Shaping an antibody against the small subunit of exodeoxyribonuclease 7

The surface this antibody covers is mostly helical, with acidic and basic side chains scattered among nonpolar ones, and it extends to the loop at the target's N-terminus. The target is the exodeoxyribonuclease 7 small subunit, and the binder is an antibody Fv. All structures and binding effects here are computed estimates that only experiments could confirm.

Target sequence: MEAKLTYEEAIKKLEDIIGELEKGDLSLDKSIDLYAQGIHFVKVCKDHLEKAEGKIKILVEDEEIDFNLWSREE

Starting antibody: VH: QVQLVQSGGGLVKPGGSLRLSCAASGFIFSIFGMSWIRQAPGKGLEWVSDISDNGGSTEYADFVKGRLTISRDNVKNSMYLHMNSLRVEDTAVYYCARDTQEFDVWGQGTLVTVSA VL: EIVMTQSPGTLSLSPGETATLSCRASQMIDSYGLAWYQQRRGQAPRLLIYGASNRATDTPDRFRGSGSGTDFILTISRLEPEDFAVYYCQYYYDDTLTFGQGTKLEIK

Predicted complex (target, then binder):
Amino acid sequence: MEAKLTYEEAIKKLEDIIGELEKGDLSLDKSIDLYAQGIHFVKVCKDHLEKAEGKIKILVEDEEIDFNLWSREE
Amino acid sequence: QVQLVQSGGGLVKPGGSLRLSCAASGFIFSIFGMSWIRQAPGKGLEWVSDISDNGGSTEYADFVKGRLTISRDNVKNSMYLHMNSLRVEDTAVYYCARDTQEFDVWGQGTLVTVSA
Amino acid sequence: EIVMTQSPGTLSLSPGETATLSCRASQMIDSYGLAWYQQRRGQAPRLLIYGASNRATDTPDRFRGSGSGTDFILTISRLEPEDFAVYYCQYYYDDTLTFGQGTKLEIK
């Protein structure tokens, strides 16, 4: 496992945080903590997406090589 | 202010039992995972166990499996470590920590001493 | 199993100098799972860096994390007296967590 939280788990944490902020009944300290945690989980999600983007680029390059070889033989 | 306050440590003989407590305040406890980390005197940090936000998932380090049980009470904003069959090598300061993938909030630590 | 090895074991420097602390993974790891902690004598650890290079809340900008693959570095510029402490790297692996053995940064 390359990360503790999956992308889906990080998204769920963001949803929970947003839900608590939207209630609008938090002290300033709790709101600041939730906001900081929201930023943290956005970063976790971003890291997952960057890793997935890198994998897609590698796979696309491999498919492009295979497709080009196949197309030449036609 | 975001805070974790620990209690429940002490001196116990090998084979004995203890319950460690960790009380949270200043943040919404029920939406965060929690962990226990220990540190033997003069030694480094060692992860012990974690528990998911709703308590539905728990994990344990191999060296403690079958002897320790993590639990939480989201009404009381508290987490617990039930320790059984304690050994001398379990002697350490035990920290609770909020677990957001990293450990961003730590309790003050509770000393557990296991000595014949 | 991934082992996190820190070097040096002890680093002796003076205030105002720059410290370079190394954390090496036994195999390639994803840098976003790599964190650094500070532990001052008699205190609980404190998160400094997550995702290899992101400063945690209240981490001074003189603390900088870098690296990828197997080699990760914590750089502490313009050392202050409070920076003389023990530093741990940490990585999450296979539902368990592993800390490096620590680097003690002590005043010369």

H: and L: mark the antibody's heavy and light chains, each numbered sequentially, and residues without a prefix belong to the target. Each step is made on the best design so far and compared with it.

What does H:R98N do to a CDR-H3 arginine that forms a salt bridge with D33 and rests against Q37? The design ranks far lower, with no reliable binding pose. Asparagine is short and neutral, so losing the charge pair with D33 is the likely cause.

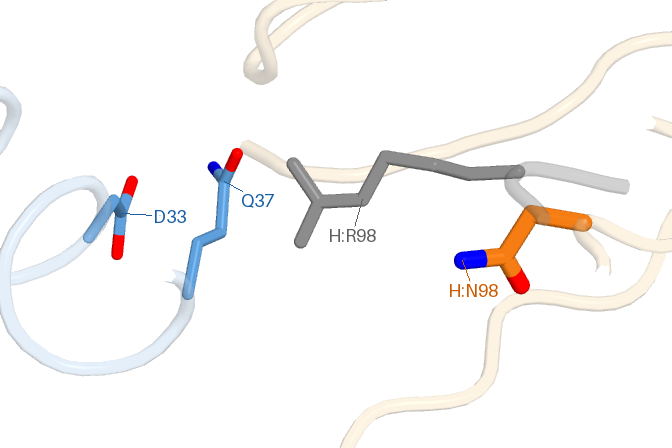
H:R98N near D33 and Q37, with the old side chain gray, the new one orange and the target's residues blue. These views use one predicted model apiece and draw its polar contacts as dashes; the text follows the consensus of the predictions, so the two can differ.

How does H:T100L fare, where threonine lies against F41 and has a backbone hydrogen bond with H40? It ranks lower. Leucine touches both residues, but that bond disappears, as do the contacts of H:Q1 with D29 and H:Q101 with V44. The extra bulk may nudge the loop out of place.

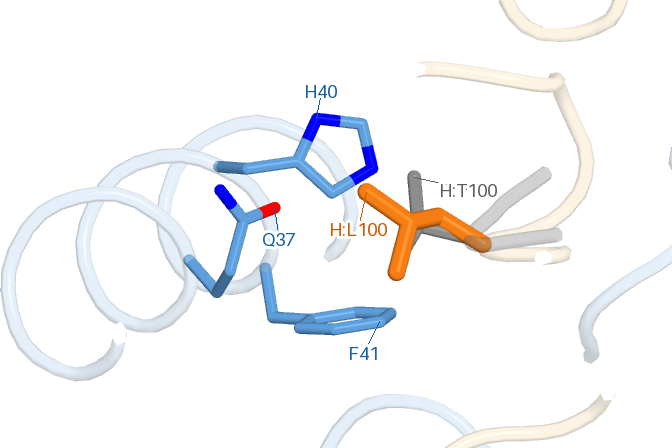
H:T100L beside Q37, H40 and F41.

What about H:I31T, at a CDR-H1 residue whose backbone hydrogen bonds to K13? This variant ranks far lower and cannot be placed confidently on the target. Threonine could offer the same backbone bond, so that contact does not explain the drop.

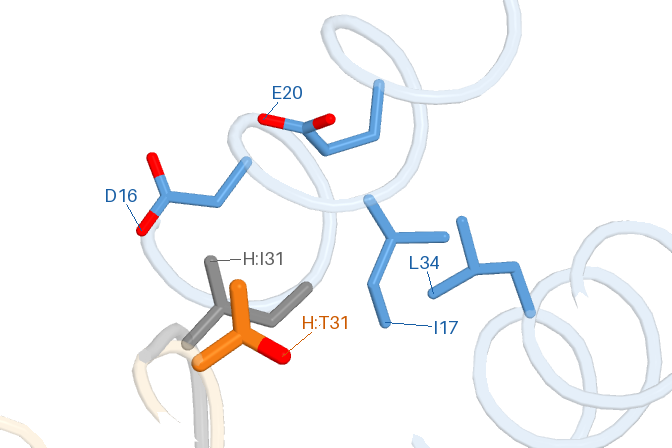
H:I31T with D16, I17, E20 and L34.

L:D30 forms a salt bridge with K51 but also sits near the like charge of E2, so what follows from L:D30N? The ranking falls, and the pose becomes uncertain. The attraction to K51 probably outweighs any repulsion from E2.

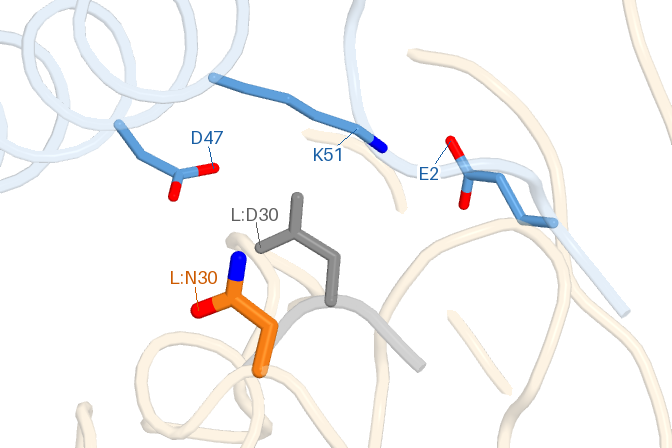
L:D30N among E2, D47 and K51.

What happens with H:G33L/H:D53E/H:E102G? The glycine has no stable target contact, H:D53 pairs with K13 while lying near the acidic D16, and H:E102 hydrogen bonds to H40. The combination ranks far lower, and no dependable pose emerges. Crowding at H:33 or the loss of the glutamate facing H40 could be responsible, but the effects cannot be separated.

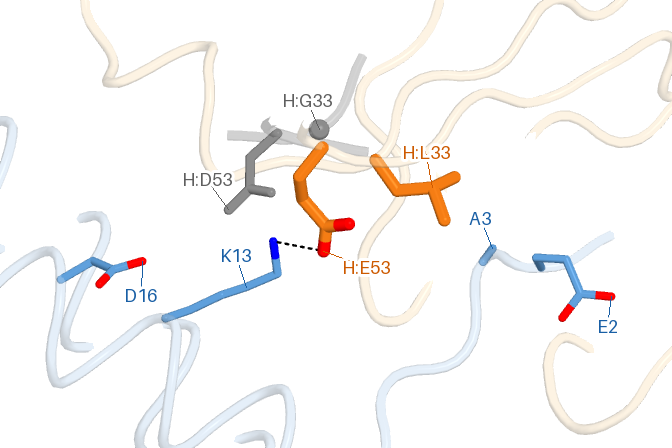
H:D53E and H:G33L with E2, A3, K13 and D16.

Where does L:Y32F lead, given a tyrosine nestled against A3, D47 and K51? The design ranks about the same, and the tyrosine stays. Phenylalanine lies against K43, V44 and D47, suggesting that the ring alone suffices in this setting.

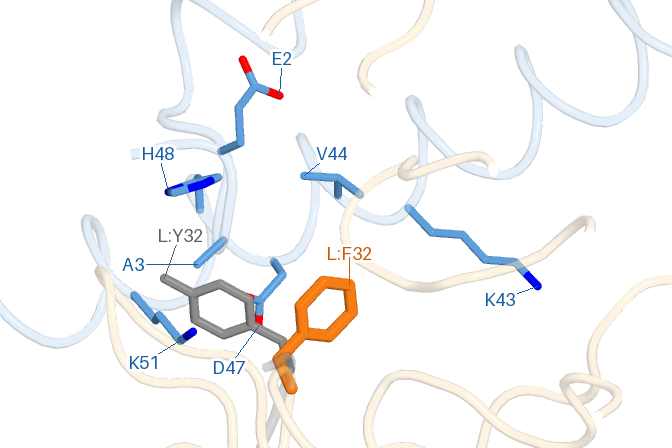
L:Y32F with A3, K43, V44, D47 and K51 among its neighbors.

How do H:S35I/L:D30E/L:D95G work together? The serine makes no lasting target contact, L:D30 has its salt bridge with K51, and L:D95 just grazes M1. The result ranks lower. Neither the isoleucine nor the glycine engages the target, and the glutamate touches K51 without a salt bridge. That loss echoes L:D30N, though the other substitutions may contribute.

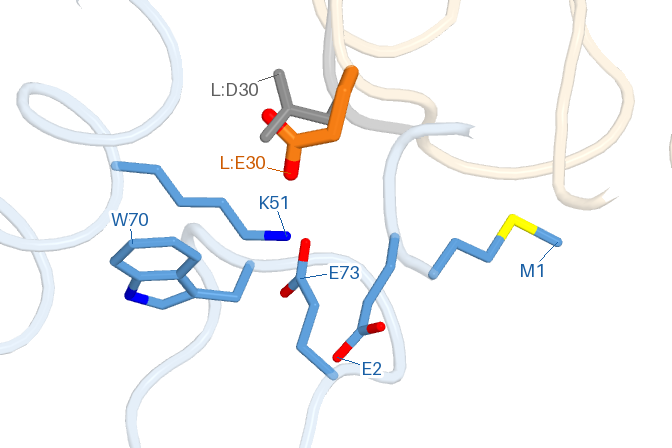
L:D30E near M1, E2 and K51.

What does H:T100Y make of the threonine's place against H40 and F41? It ranks far lower, without a trustworthy pose. Both leucine and tyrosine have now done worse than threonine, which suggests limited room here.

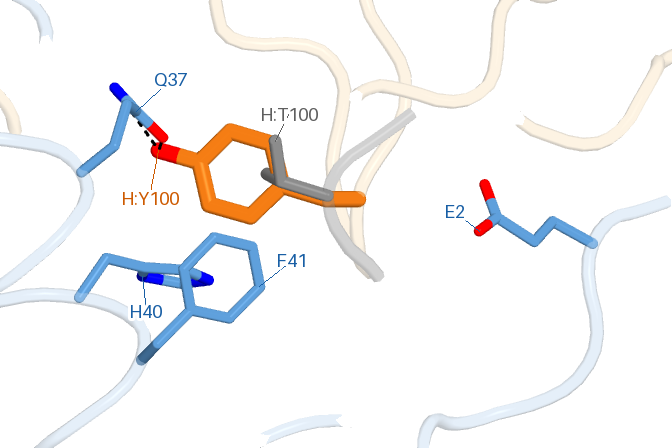
H:T100Y with E2, Q37, H40 and F41.

What comes of H:G33A, at the glycine that stays clear of the target? The ranking is essentially unchanged, and glycine is kept. Alanine makes no steady contact either, so its methyl group seems tolerated but idle.

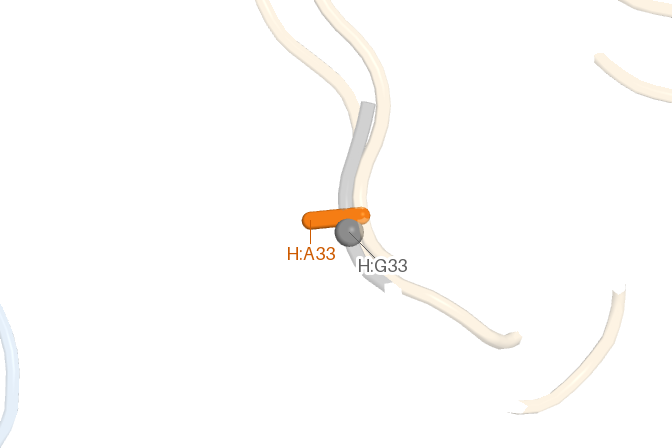
H:G33A, with no target residue close enough to draw.

H:D104 hydrogen bonds to Q37, so how does H:D104I compare? The variant ranks lower. Isoleucine leans on H40, and H:T100 picks up a hydrogen bond to Q37. Apparently these do not make up for the aspartate, whose carboxylate suits the glutamine's amide.

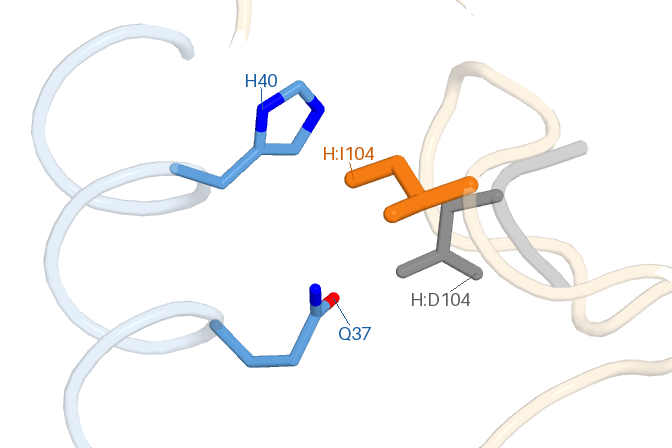
H:D104I next to Q37 and H40.

What is the effect of H:F103Y, at a CDR-H3 phenylalanine with no consistent target contact? It ranks higher and becomes the best design so far. The tyrosine only brushes K4, but L:Y32 gains a hydrogen bond to E50 and L:Y93 now meets A3. The benefit may be indirect, with the added hydroxyl adjusting how the neighboring loops sit.

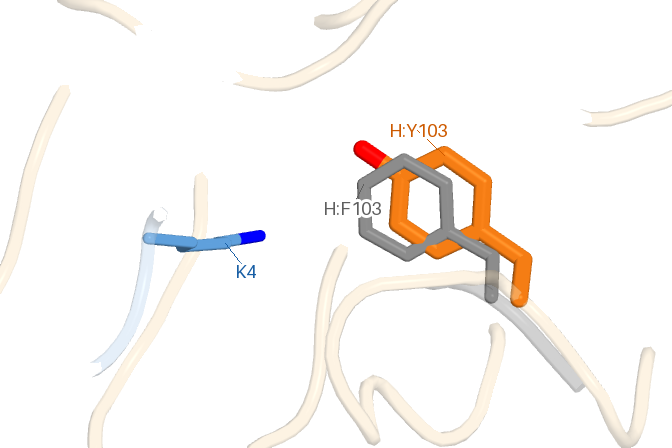
H:F103Y near K4.

From there, what does H:Y103S/L:Y32F/L:D94Q bring? H:Y103 skims K4, L:Y32 touches D47 and bonds to E50, and L:D94 rests on M1 while hydrogen bonding to the backbone of E2. This set ranks lower. Serine loses touch with the target, phenylalanine contacts E2, A3, V44 and D47 but cannot bond to E50, and glutamine makes a backbone bond with M1. Undoing the previous step's gains may be part of the cost.

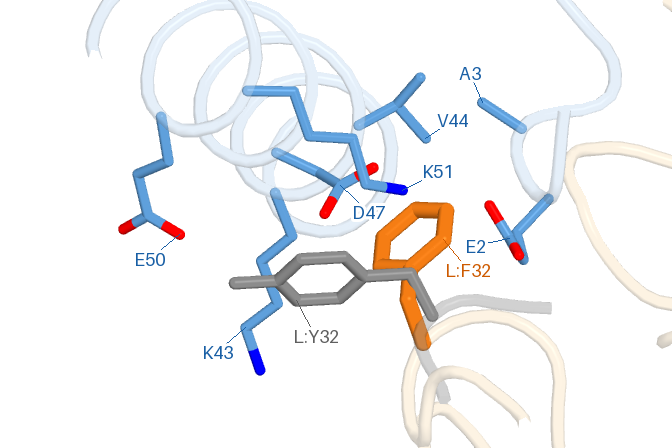
L:Y32F with E2, A3, V44, D47 and E50 among the residues drawn.

How does H:I28L/H:Y103L/L:Y32R turn out? H:I28 sits against E20, L26 and L34, while the tyrosines lie by K4 and by D47 and E50, respectively. The design again ranks lower. H:L28 retains only E20, and H:L103 has no steady contact. L:R32 touches A3, D47 and K51 and hydrogen bonds to H48, yet forms no salt bridge. Reduced nonpolar packing at H:28 is one plausible cost among several.

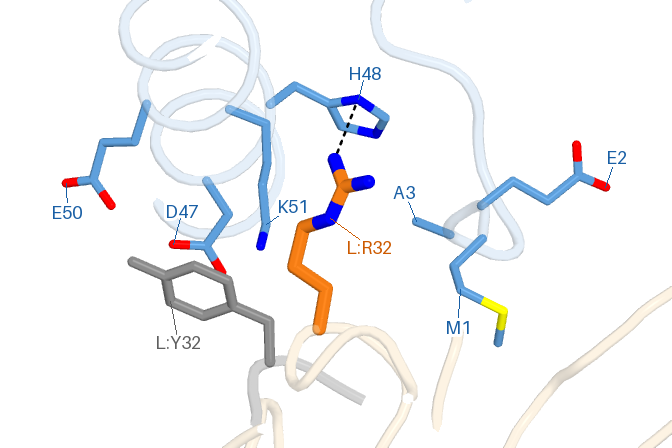
L:Y32R with A3, D47, H48, E50 and K51 nearby.

What about H:R98Q/L:I29V/L:Y93H, which replaces the arginine at D33 and Q37, an isoleucine on M1 and a tyrosine on E2 and A3? It ranks far lower and yields no convincing pose. Glutamine, like asparagine, cannot form the salt bridge, although the light-chain substitutions may add to the damage.

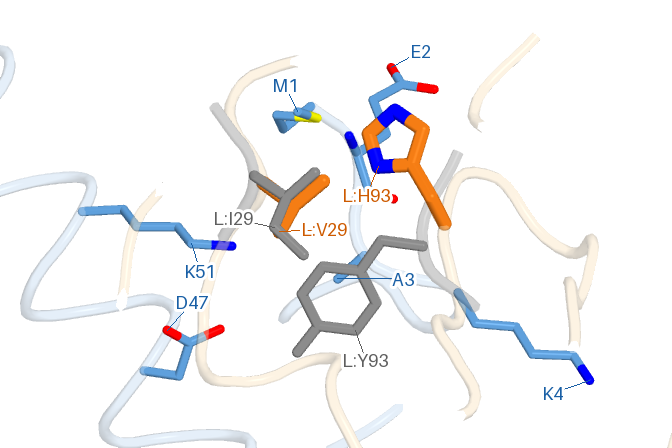
L:Y93H and L:I29V laid onto the earlier design's pose, near M1, E2, A3 and K4.

Where does H:F32P/H:T100A/H:D104G leave the design? The phenylalanine lies on Q37, the threonine meets H40 and F41, and the aspartate bonds to Q37. The ranking ends up far lower, with the placement unresolved. Stripping side chains from around Q37 may be to blame, and proline could also distort CDR-H1.

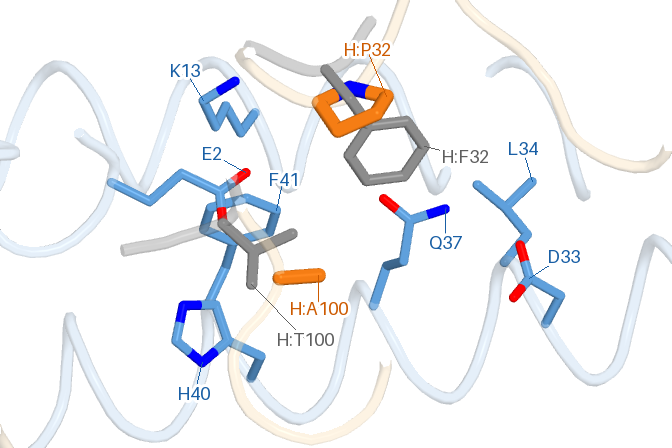
H:F32P and H:T100A with D33, L34, Q37, H40 and F41 nearby.

What results from H:I28L/H:F32V/H:Y103K, which alters the isoleucine on E20, L26 and L34, the ring on Q37 and the tyrosine near K4? This variant also ranks far lower and lacks a reliable pose. Valine covers less surface than phenylalanine, and lysine could repel K4, but neither effect is isolated.

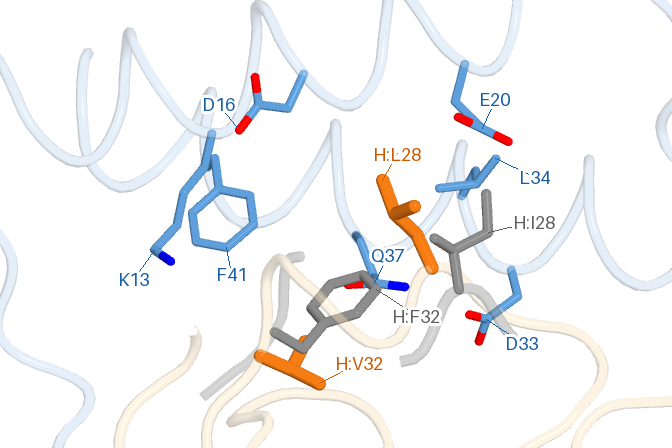
H:I28L and H:F32V with E20, D33, L34 and Q37 among their neighbors.

How does H:S35P/H:D53E/L:Y50W fare? The serine now lightly touches K4, H:D53 pairs with K13 close to D16, and the framework residue L:Y50 lies against H40 and K43. The combination ranks higher and is carried forward as the best design so far. Proline makes no steady contact, glutamate keeps the K13 salt bridge without the close approach to D16, and tryptophan covers H40 and K43. H:E102 now packs against H40 too, and L:Y32 trades its E50 bond for one to the backbone of K43, while H:T100 loses its contacts with H40 and F41. Less repulsion and a broader ring are both plausible benefits, but the credit belongs to the set.

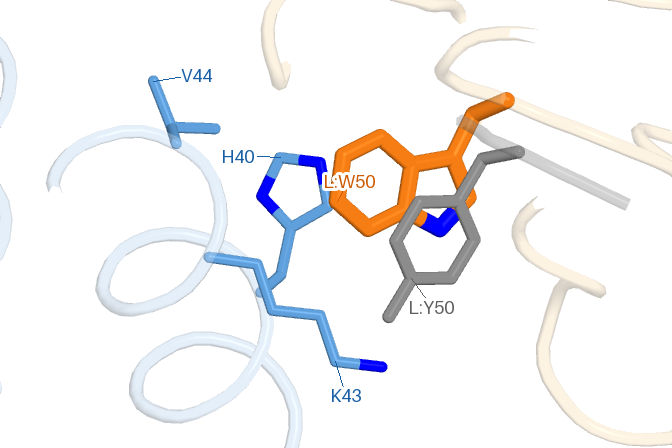
L:Y50W with H40, K43 and V44.

What does H:R98Q/H:E102Y/L:T96L do, replacing the arginine paired with D33, the glutamate bonded to H40 and a threonine that grazes A3? It ranks far lower, and its pose is undetermined. Every variant lacking H:R98 has dropped sharply, pointing again to the salt bridge, though the other substitutions may share the blame.

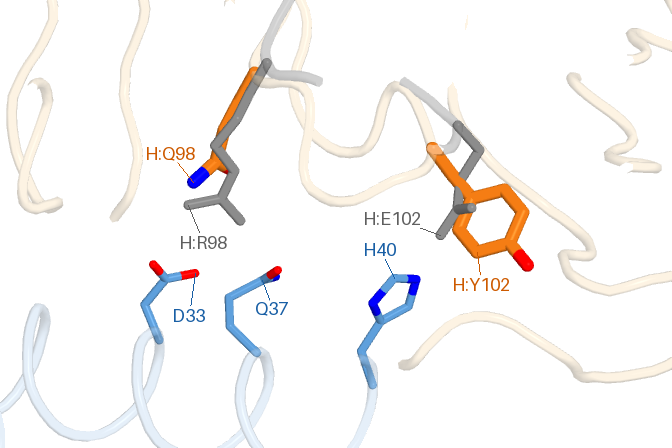
H:R98Q and H:E102Y laid onto the earlier design's pose, with D33, Q37 and H40.

The best design overall carries H:S35P/H:D53E/H:F103Y/L:Y50W. It ranks far higher than the start in predicted binding, and its modelled interface is moderately confident.

Final antibody: VH: QVQLVQSGGGLVKPGGSLRLSCAASGFIFSIFGMPWIRQAPGKGLEWVSDISENGGSTEYADFVKGRLTISRDNVKNSMYLHMNSLRVEDTAVYYCARDTQEYDVWGQGTLVTVSA VL: EIVMTQSPGTLSLSPGETATLSCRASQMIDSYGLAWYQQRRGQAPRLLIWGASNRATDTPDRFRGSGSGTDFILTISRLEPEDFAVYYCQYYYDDTLTFGQGTKLEIK

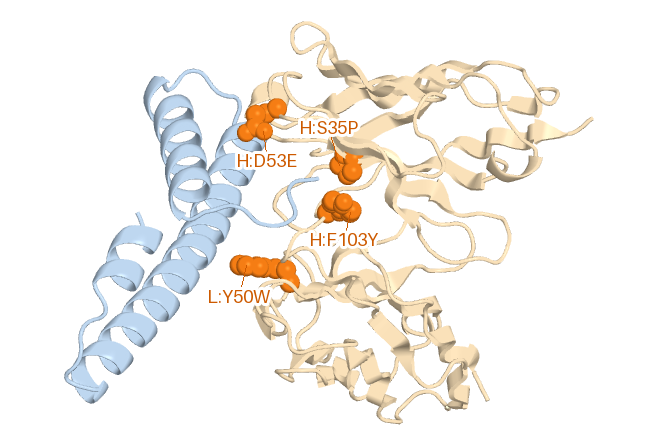
The final complex, with the target pale blue, the binder pale orange and the side chains that differ from the start as orange spheres.

Against this target, the predictions favor well-placed charges: arginine at H:98 for D33, aspartate at L:30 for K51 and K4, and an acid at H:53 for K13, which is glutamate in the best design. They favor hydrogen bond partners for Q37 and H40, supplied by H:D104 and H:E102. Nonpolar and aromatic side chains complete the interface, with H:I28 on E20 and L34, H:F32 on Q37, L:W50 on H40 and K43, and L:Y32 across K43, V44 and D47. Tyrosine is preferred to phenylalanine at H:103, and isoleucine to threonine at H:31, for reasons the contacts leave unclear.

The predictions argue against neutralizing H:R98 or L:D30, adding bulk at H:100, or making H:104 nonpolar. Designs that replace H:F32 or H:E102 also rank far lower, though those positions change only alongside others.